Engineer: The surface this binder covers is a largely helical stretch of a DUF433 domain-containing protein from Xenococcus sp. PCC 7305. The target sequence is: MFSTIKLEDYFDFYSANDIRLKGHRVGIENILDYYLEGYTPEEINGNLPSLSLEEIHATITYYLHNRPQIDTYLADLTEDREQRYQEFYVNPPAIVRKLQAEMARRVTKKR

The starting minibinder, 71 residues long, is: MSLEEKRAIMSKTVKAVDEAAKTDGEAAVKILTRAFSDFARNGVSEKEFESLFLEQVRKSDAKELKEIYLN

Structure prediction before any mutation:
Amino acid sequence: MFSTIKLEDYFDFYSANDIRLKGHRVGIENILDYYLEGYTPEEINGNLPSLSLEEIHATITYYLHNRPQIDTYLADLTEDREQRYQEFYVNPPAIVRKLQAEMARRVTKKR
Amino acid sequence: MSLEEKRAIMSKTVKAVDEAAKTDGEAAVKILTRAFSDFARNGVSEKEFESLFLEQVRKSDAKELKEIYLN
């Protein structure tokens, strides 16, 4: 008998906004963003060479089976990422603040 | 995220920030801020982010960032 696996066995479900391929730390959105732009599994593999075609096809199959739920997941992820970006933009870490200060200095010096 | 993946992403980030810093300081800040946010989502602390960033700046030919951060 050949091995039997469940489709969800390809993934780790860390939270509502964090589904990754098992063993890779690659979020499913990284594959699905290509797929939704019209890339073939082979083209996706060319851009993500650490992944197997099996893992890419499993991700696409998982999407197609759960389309409404995963469409919502992808939209929520995009919104969460934008919200977190805005939070850091308003209250940036020191490494960003140093860049901000230097860029602002260069603009004021031009006037 | 493996160390090698972190370095590869940061190398591209450094190049993009340095290029933007030449003509569009707001874009440079946005690129670096978005990179920080993405690394934080993947569990990278501010201290680790800074270490990776400075490592890649030192290895690169990013003139603007070297002047700003390595003087």
């Amino acid at each position: 008998m050949f091995s039997t696996i469940k489709l969800e066995d390809y993934f780790d479900f860390y939270s509502a906004n964090d589904i990754r391929l098992k063993g890779h730390r690659v979020g499913i959105e990284n594959i699905l963003d290509y797929y939704l732009e019209g890339y073939t599994p082979e083209e996706i593999n060319g851009n993500l060479p650490s992944l197997s075609l099996e893992e890419i096809h499993a991700t696409i199959t998982y999407y197609l089976h759960n389309r409404p739920q995963i469409d919502t997941y992808l939209a929520d992820l995009t919104e969460d990422r934008e919200q977190r970006y805005q939070e850091f933009y308003v209250n940036p870490p020191a490494i960003v603040r140093k860049l901000q200060a230097e860029m602002a200095r260069r603009v004021t010096k031009k006037r | 995220m493996s160390l090698e993946e972190k370095r590869a992403i940061m190398s591209k980030t450094v190049k993009a920030v340095d290029e933007a810093a030449k003509t569009d300081g707001e874009a440079a800040v946005k690129i670096l801020t978005r990179a920080f946010s993405d690394f934080a989502r993947n569990g990278v602390s501010e201290k680790e982010f800074e270490s990776l960033f400075l490592e890649q700046v030192r290895k690169s030919d990013a003139k603007e960032l070297k002047e700003i951060y390595l003087n």

Analyst: Binder helix 2 lies across the target's aromatic Y85, F88 and Y89, helix 3 meets P93 and I95, and helix 4 reaches K98 through R106. All structures and binding outcomes here are computational predictions, not experimental measurements.

Engineer: Binder A8, in helix 1, has no steady target contact. What happens to binding with A8V?

Analyst: Predicted binding stays put. Valine finds no steady partner either, so its extra bulk seems to go unused. The starting design remains the baseline.

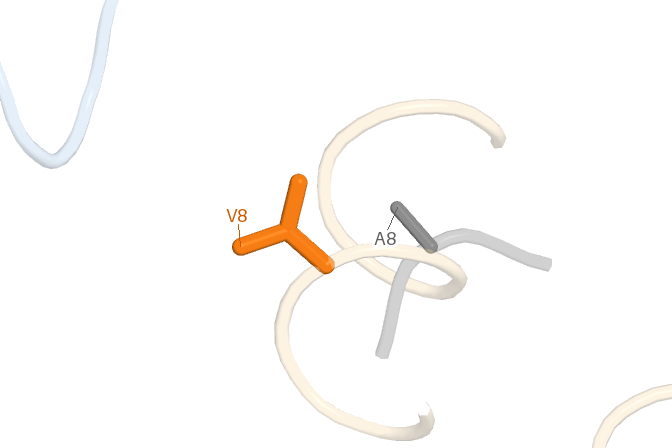
A8V, with no target residue near enough to draw; close-ups show old side chains in gray, new ones in orange and target residues in blue. Here and below, any dashes link polar atoms that lie close in one sampled model; the text follows the consensus of the predictions, so the two can differ.

Engineer: Binder M1 grazes target R25, and V29 in helix 2 rests against L99 and Q100. Is M1E/V29W up, down or flat?

Analyst: Flat, as modelled. E1 has no steady contact. W29 adds target Y89 and V96, but binder T33 loses Y89, so the ring may just be trading one contact for another.

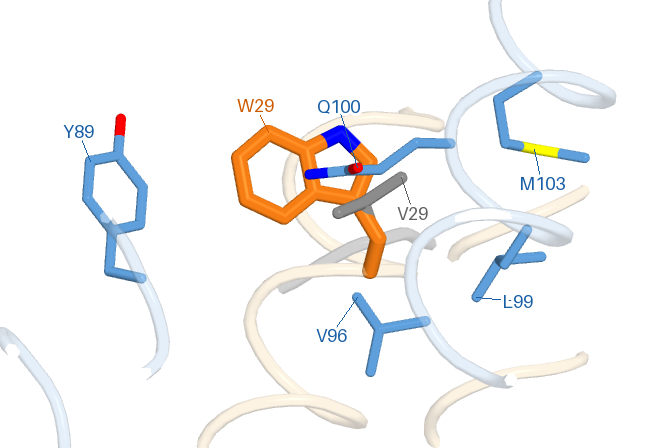
V29W with target Y89, V96, L99, Q100 and M103.

Engineer: Binder I68, in helix 4, leans on target E102. Does I68L improve affinity?

Analyst: No, predicted affinity is steady. L68 also touches target K98 and L99, with a backbone hydrogen bond to K98, while binder E67 loses its salt bridge to R106. The changes may cancel.

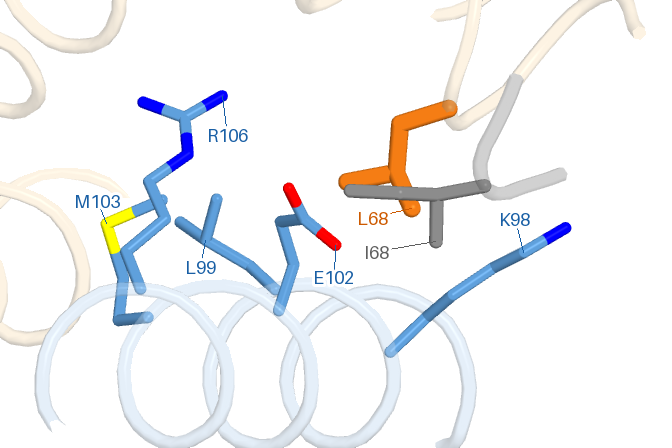
I68L with target K98, L99, E102, M103 and R106.

Engineer: Binder F36 sits against target F88 and P93, and F49 against I95. Does F36H/F49L outperform the baseline?

Analyst: No, it is predicted to underperform badly. H36 keeps both partners and adds I95, and L49 still meets I95. Smaller side chains, one of them polar, probably suit this hydrophobic patch less well, though neither edit can be singled out.

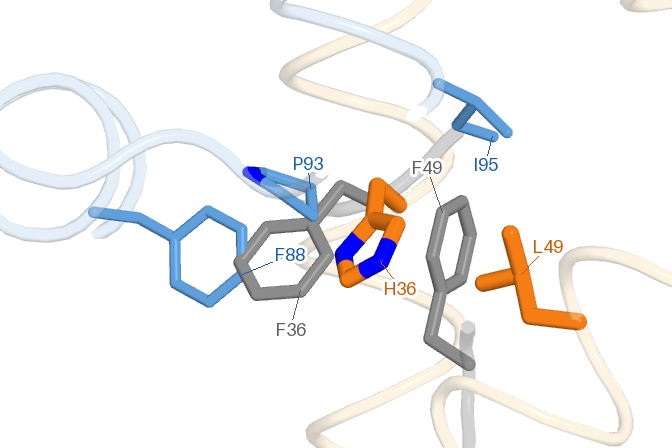
F36H/F49L with target F88, P93 and I95.

Engineer: Binder E5, in helix 1, just brushes target H24, and K63 in helix 4 has no steady contact. What does E5D/K63S do to affinity?

Analyst: It raises predicted affinity, and this design becomes the baseline. D5 nestles against target L48 and S50, hydrogen bonding to both the backbone and side chain of S50. The shorter carboxylate plausibly fits that loop. S63 still has no partner, but the edits come together, so the credit is uncertain.

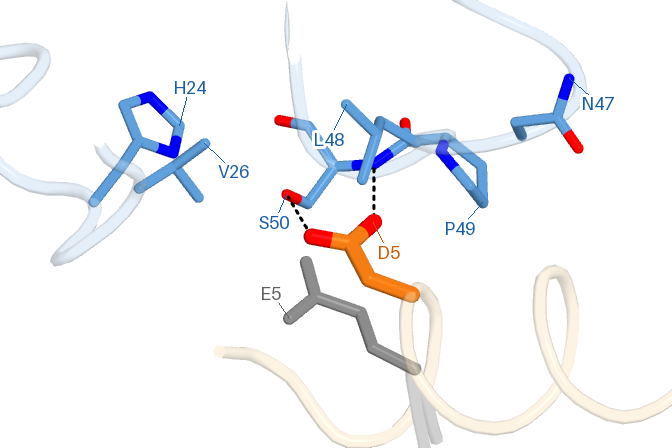
E5D with target H24, V26, N47, L48, P49 and S50.

Engineer: Binder N42, in helix 2, only skims target N30. Does N42E make the binder less effective?

Analyst: No, it is expected to be about equally effective. E42 lies near the like charge of target E29, while binder R41 gains a salt bridge to E29, perhaps offsetting the repulsion.

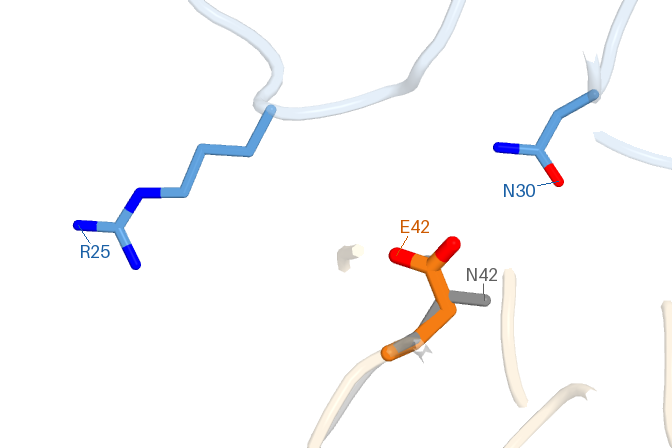
N42E with target R25 and N30.

Engineer: In helix 2, binder K30 lies against target Y89, and T33 touches Y85, F88 and Y89. What happens with K30D/T33Q?

Analyst: Predicted binding decreases sharply. D30 hydrogen bonds to target Y85 in place of the Y89 contact, and Q33 reaches V96 but leaves F88. Lysine's long chain and threonine's methyl group may suit these rings better, though the blame can't be divided.

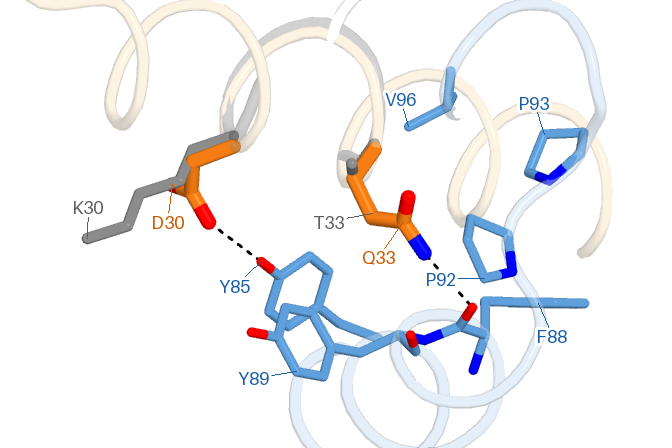
K30D/T33Q with target Y85, F88, Y89, P92, P93 and V96.

Engineer: Binder D38, also in helix 2, forms a salt bridge with target R81. Is D38Y up, down or flat?

Analyst: Down, in the prediction. Y38 touches and hydrogen bonds to target N30, which apparently doesn't repay the lost charge pair. Binder S37 also loses a hydrogen bond to the Y85 backbone.

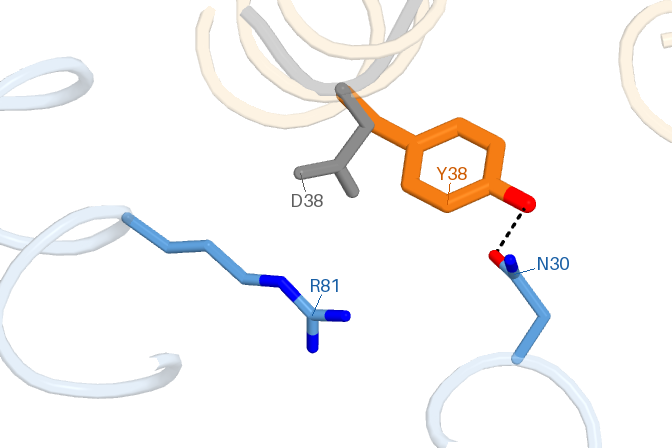
D38Y with target N30 and R81.

Engineer: Besides that hydrogen bond, S37 tucks against target Y85 and F88. Does S37W improve affinity?

Analyst: No, modelled affinity drops steeply. W37 keeps F88 but swaps Y85 for R81 and R84, and binder contacts shift as far away as helix 1. The ring is probably too large for where the helices meet.

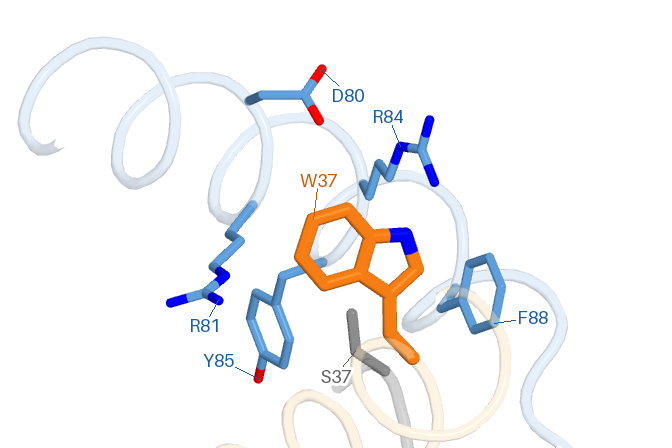
S37W with target D80, R81, R84, Y85 and F88.

Engineer: Take that same serine along with binder F49, which rests on target I95 from helix 3. Does S37L/F49H outperform the baseline?

Analyst: No, it is predicted to fall far behind. L37 touches target R84, Y85 and F88 without the hydrogen bond, and H49 hardly reaches I95. Binder T33, R34 and A40 lose contacts with the aromatic patch. Crowding at 37, polarity at 49 or both could be responsible.

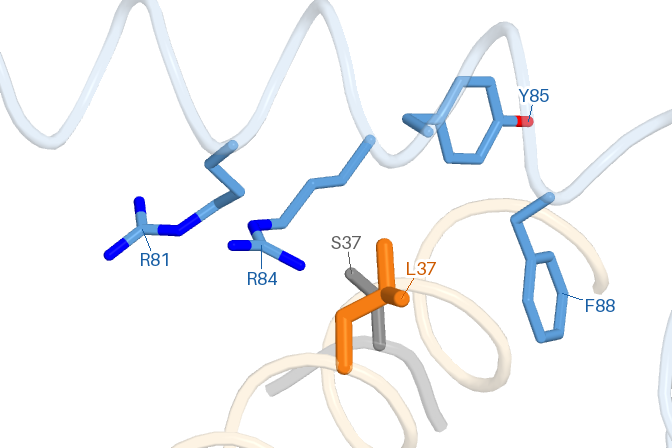
S37L with target R81, R84, Y85 and F88.

Engineer: Binder K12, in helix 1, lies along target N47. What does K12R do to affinity?

Analyst: It leaves predicted affinity about the same, so lysine stays. R12 hydrogen bonds to target Y34 and N47, including the N47 backbone. Those bonds may merely replace ones made with water.

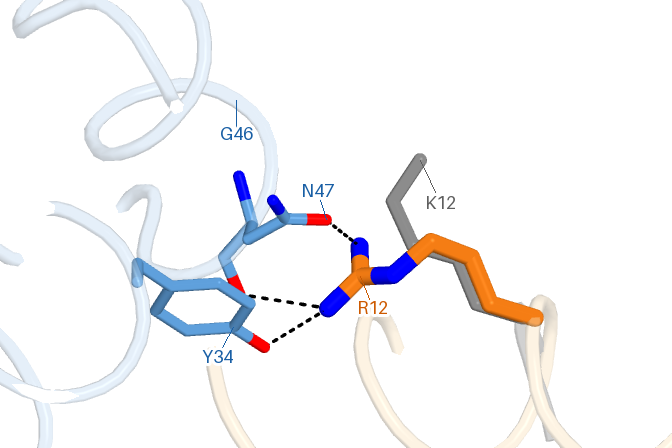
K12R with target Y34, G46 and N47.

Engineer: Binder R41, in helix 2, presses against target R81, another positive residue. Does R41Y make the binder less effective?

Analyst: No, it is predicted to be more effective, and joins E5D/K63S in the baseline. Y41 lies against target R81 and E29 and hydrogen bonds to E29, while binder N42 gains a hydrogen bond to N30. A neutral ring likely keeps the packing without the repulsion.

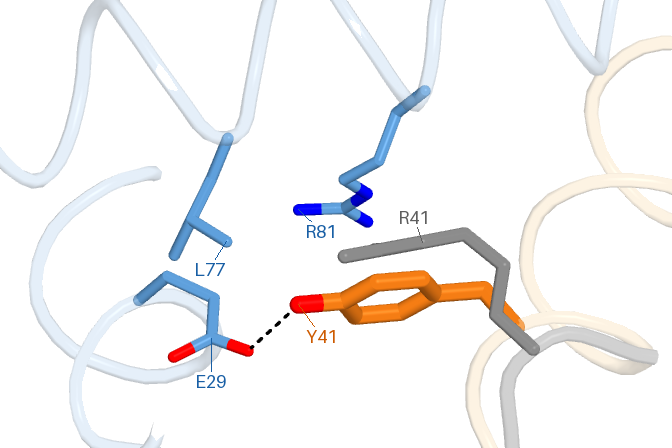
R41Y with target E29, L77 and R81.

Engineer: Binder D5 holds target L48 and S50, and F36 meets F88 and P93. What happens with D5E/F36I?

Analyst: Computed binding decreases greatly. E5 has no steady contact, and the binder's D38 salt bridge and Y41 hydrogen bond disappear. I36 keeps both partners. Releasing the loop is a plausible cause, but losing the ring at 36 may contribute.

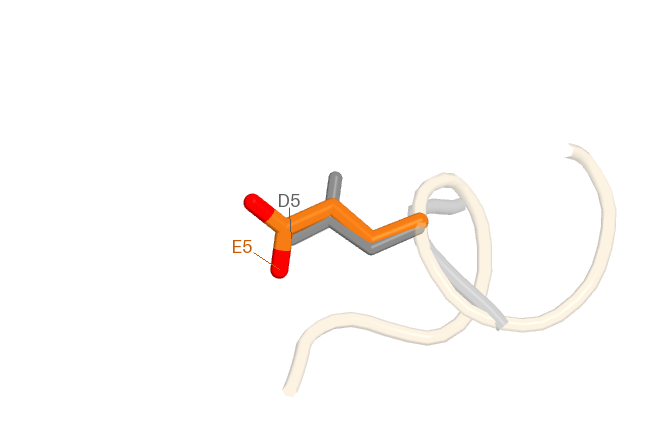
D5E, with the old binder laid onto the new pose and no target residue near enough to draw.

Engineer: Binder T33 and S37 both touch target Y85 and F88, and T33 also touches Y89. Is T33Q/S37A up, down or flat?

Analyst: Down, as predicted for this pair. A37 keeps both rings, while Q33 shifts to Y89 and V96 and hydrogen bonds to the F88 backbone. Binder D38 loses its salt bridge and Y41 its hydrogen bond. Both designs with Q33 decline, which casts suspicion on glutamine without isolating it.

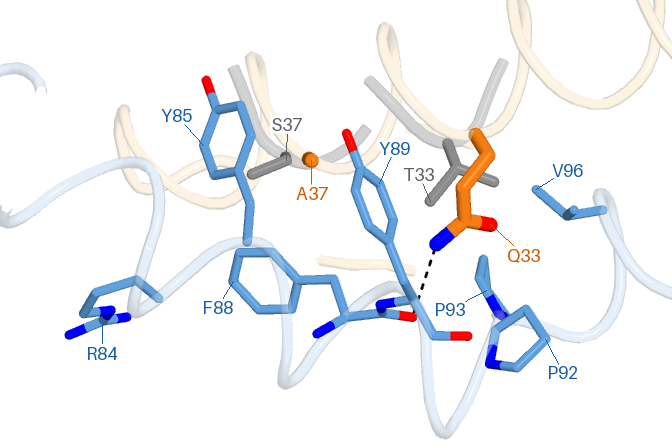
T33Q/S37A with target R84, Y85, F88, Y89, P92, P93 and V96.

Engineer: Back to binder D5, with its hold on target L48 and S50. Does D5T improve affinity?

Analyst: No, predicted affinity drops a long way. T5 still touches L48 and hydrogen bonds to S50, but loses the bond to its backbone. Binder Y41 and N42 also let go of E29 and N30. This single edit suggests that aspartate's particular reach and carboxylate anchor the loop.

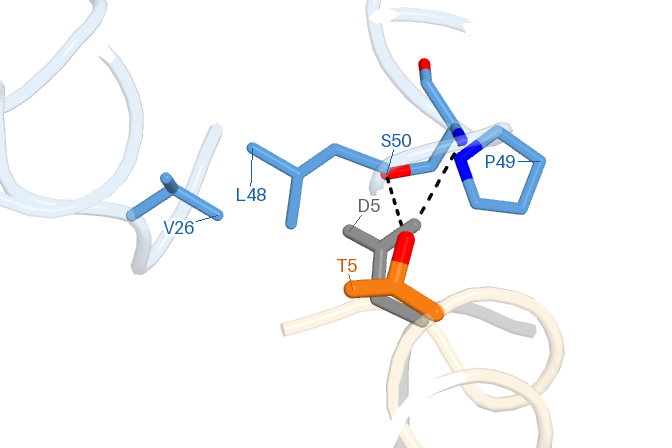
D5T with target V26, L48, P49 and S50.

Engineer: Binder F36 contacts target F88 and P93, while Y41 spans E29 and R81. Does F36Y/Y41K outperform the baseline?

Analyst: No, it underperforms heavily in the prediction. Y36 keeps both partners. K41 abandons E29 and R81 and settles beside the like charge of target R84. That repulsion is the likelier cause, though this pair alone can't establish it.

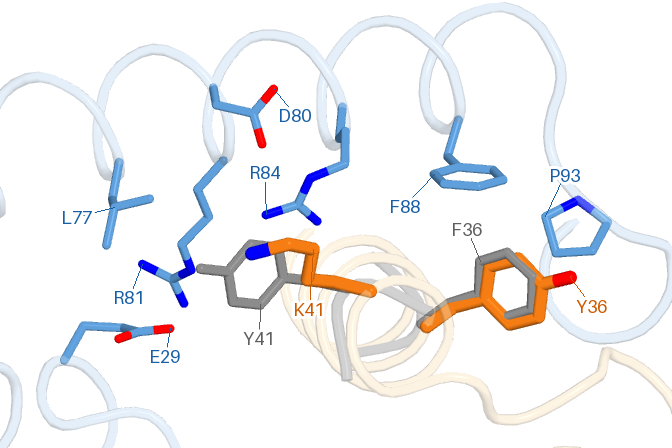
F36Y/Y41K with target E29, L77, D80, R81, R84, F88 and P93.

Engineer: Binder K12 rests on target N47, and L65 in helix 4 lightly touches L99. What does K12N/L65E do to affinity?

Analyst: It greatly reduces predicted affinity. N12 hydrogen bonds to N47, E65 has no steady contact, and binder A21, V29 and A40 lose their contacts with M103, L99 and F88. A charge at 65 might disturb the binder's own packing, but the contacts don't settle the cause.

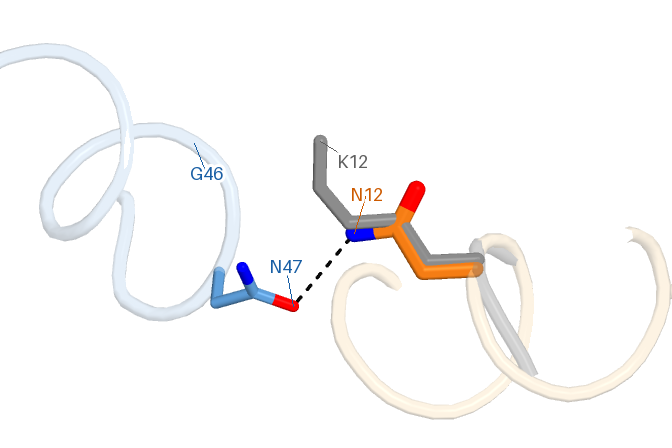
K12N with target G46 and N47.

Engineer: Consider binder F36 by itself, against target F88 and P93. Does F36Y make the binder less effective?

Analyst: No, it is modelled as about equally effective. Y36 keeps both contacts, so the hydroxyl seems tolerated. That points to Y41K as the main liability in F36Y/Y41K.

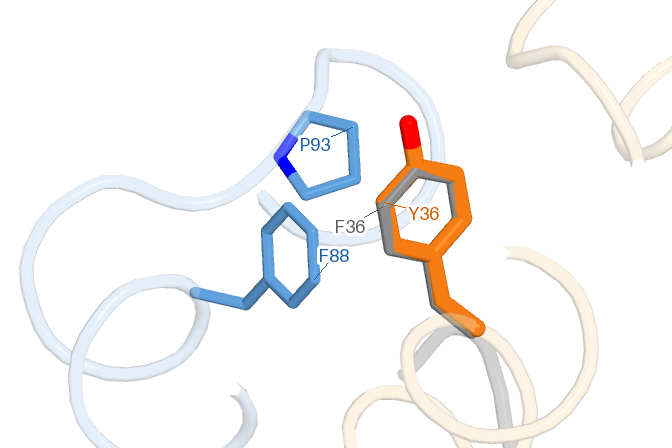
F36Y with target F88 and P93.

Engineer: Which design is best overall?

Analyst: The one carrying E5D/R41Y/K63S, predicted to bind far better than the start, with a confidently modelled interface. Its sequence is: MSLEDKRAIMSKTVKAVDEAAKTDGEAAVKILTRAFSDFAYNGVSEKEFESLFLEQVRKSDASELKEIYLN

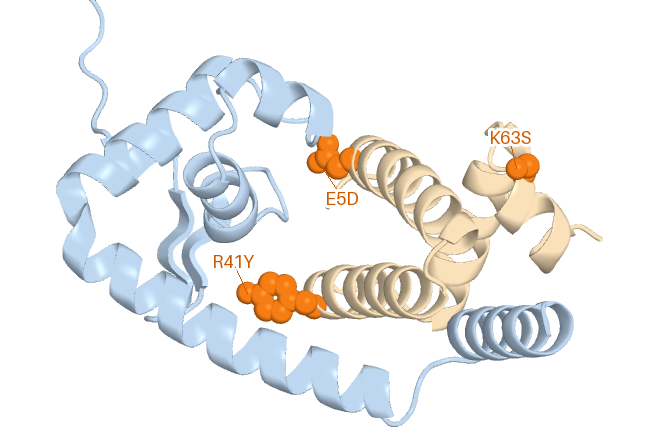
The whole final complex, with the target pale blue, the binder pale orange and side chains that differ from the start as orange spheres.

Engineer: What does this target want from a binder?

Analyst: The predictions favor aspartate at binder position 5 for the target's S50 loop, an acid at 38 for R81, and tyrosine at 41 between E29 and R81. At the centre, they favor compact T33 and S37 against target Y85 and F88, phenylalanine or tyrosine at 36 against F88 and P93, and F49 against I95. The evidence for 33 and 49 comes only from paired edits. Binder E64 and E67 pair with target R106 and Y69 meets I95 and K98, but none of these is varied.

The predictions disfavor bulk at 37, positive charge at 41 and threonine at 5, and less certainly a smaller or more polar replacement for the rings at 36 and 49. Extra contacts at 12, 29 or 68 bring no clear predicted gain.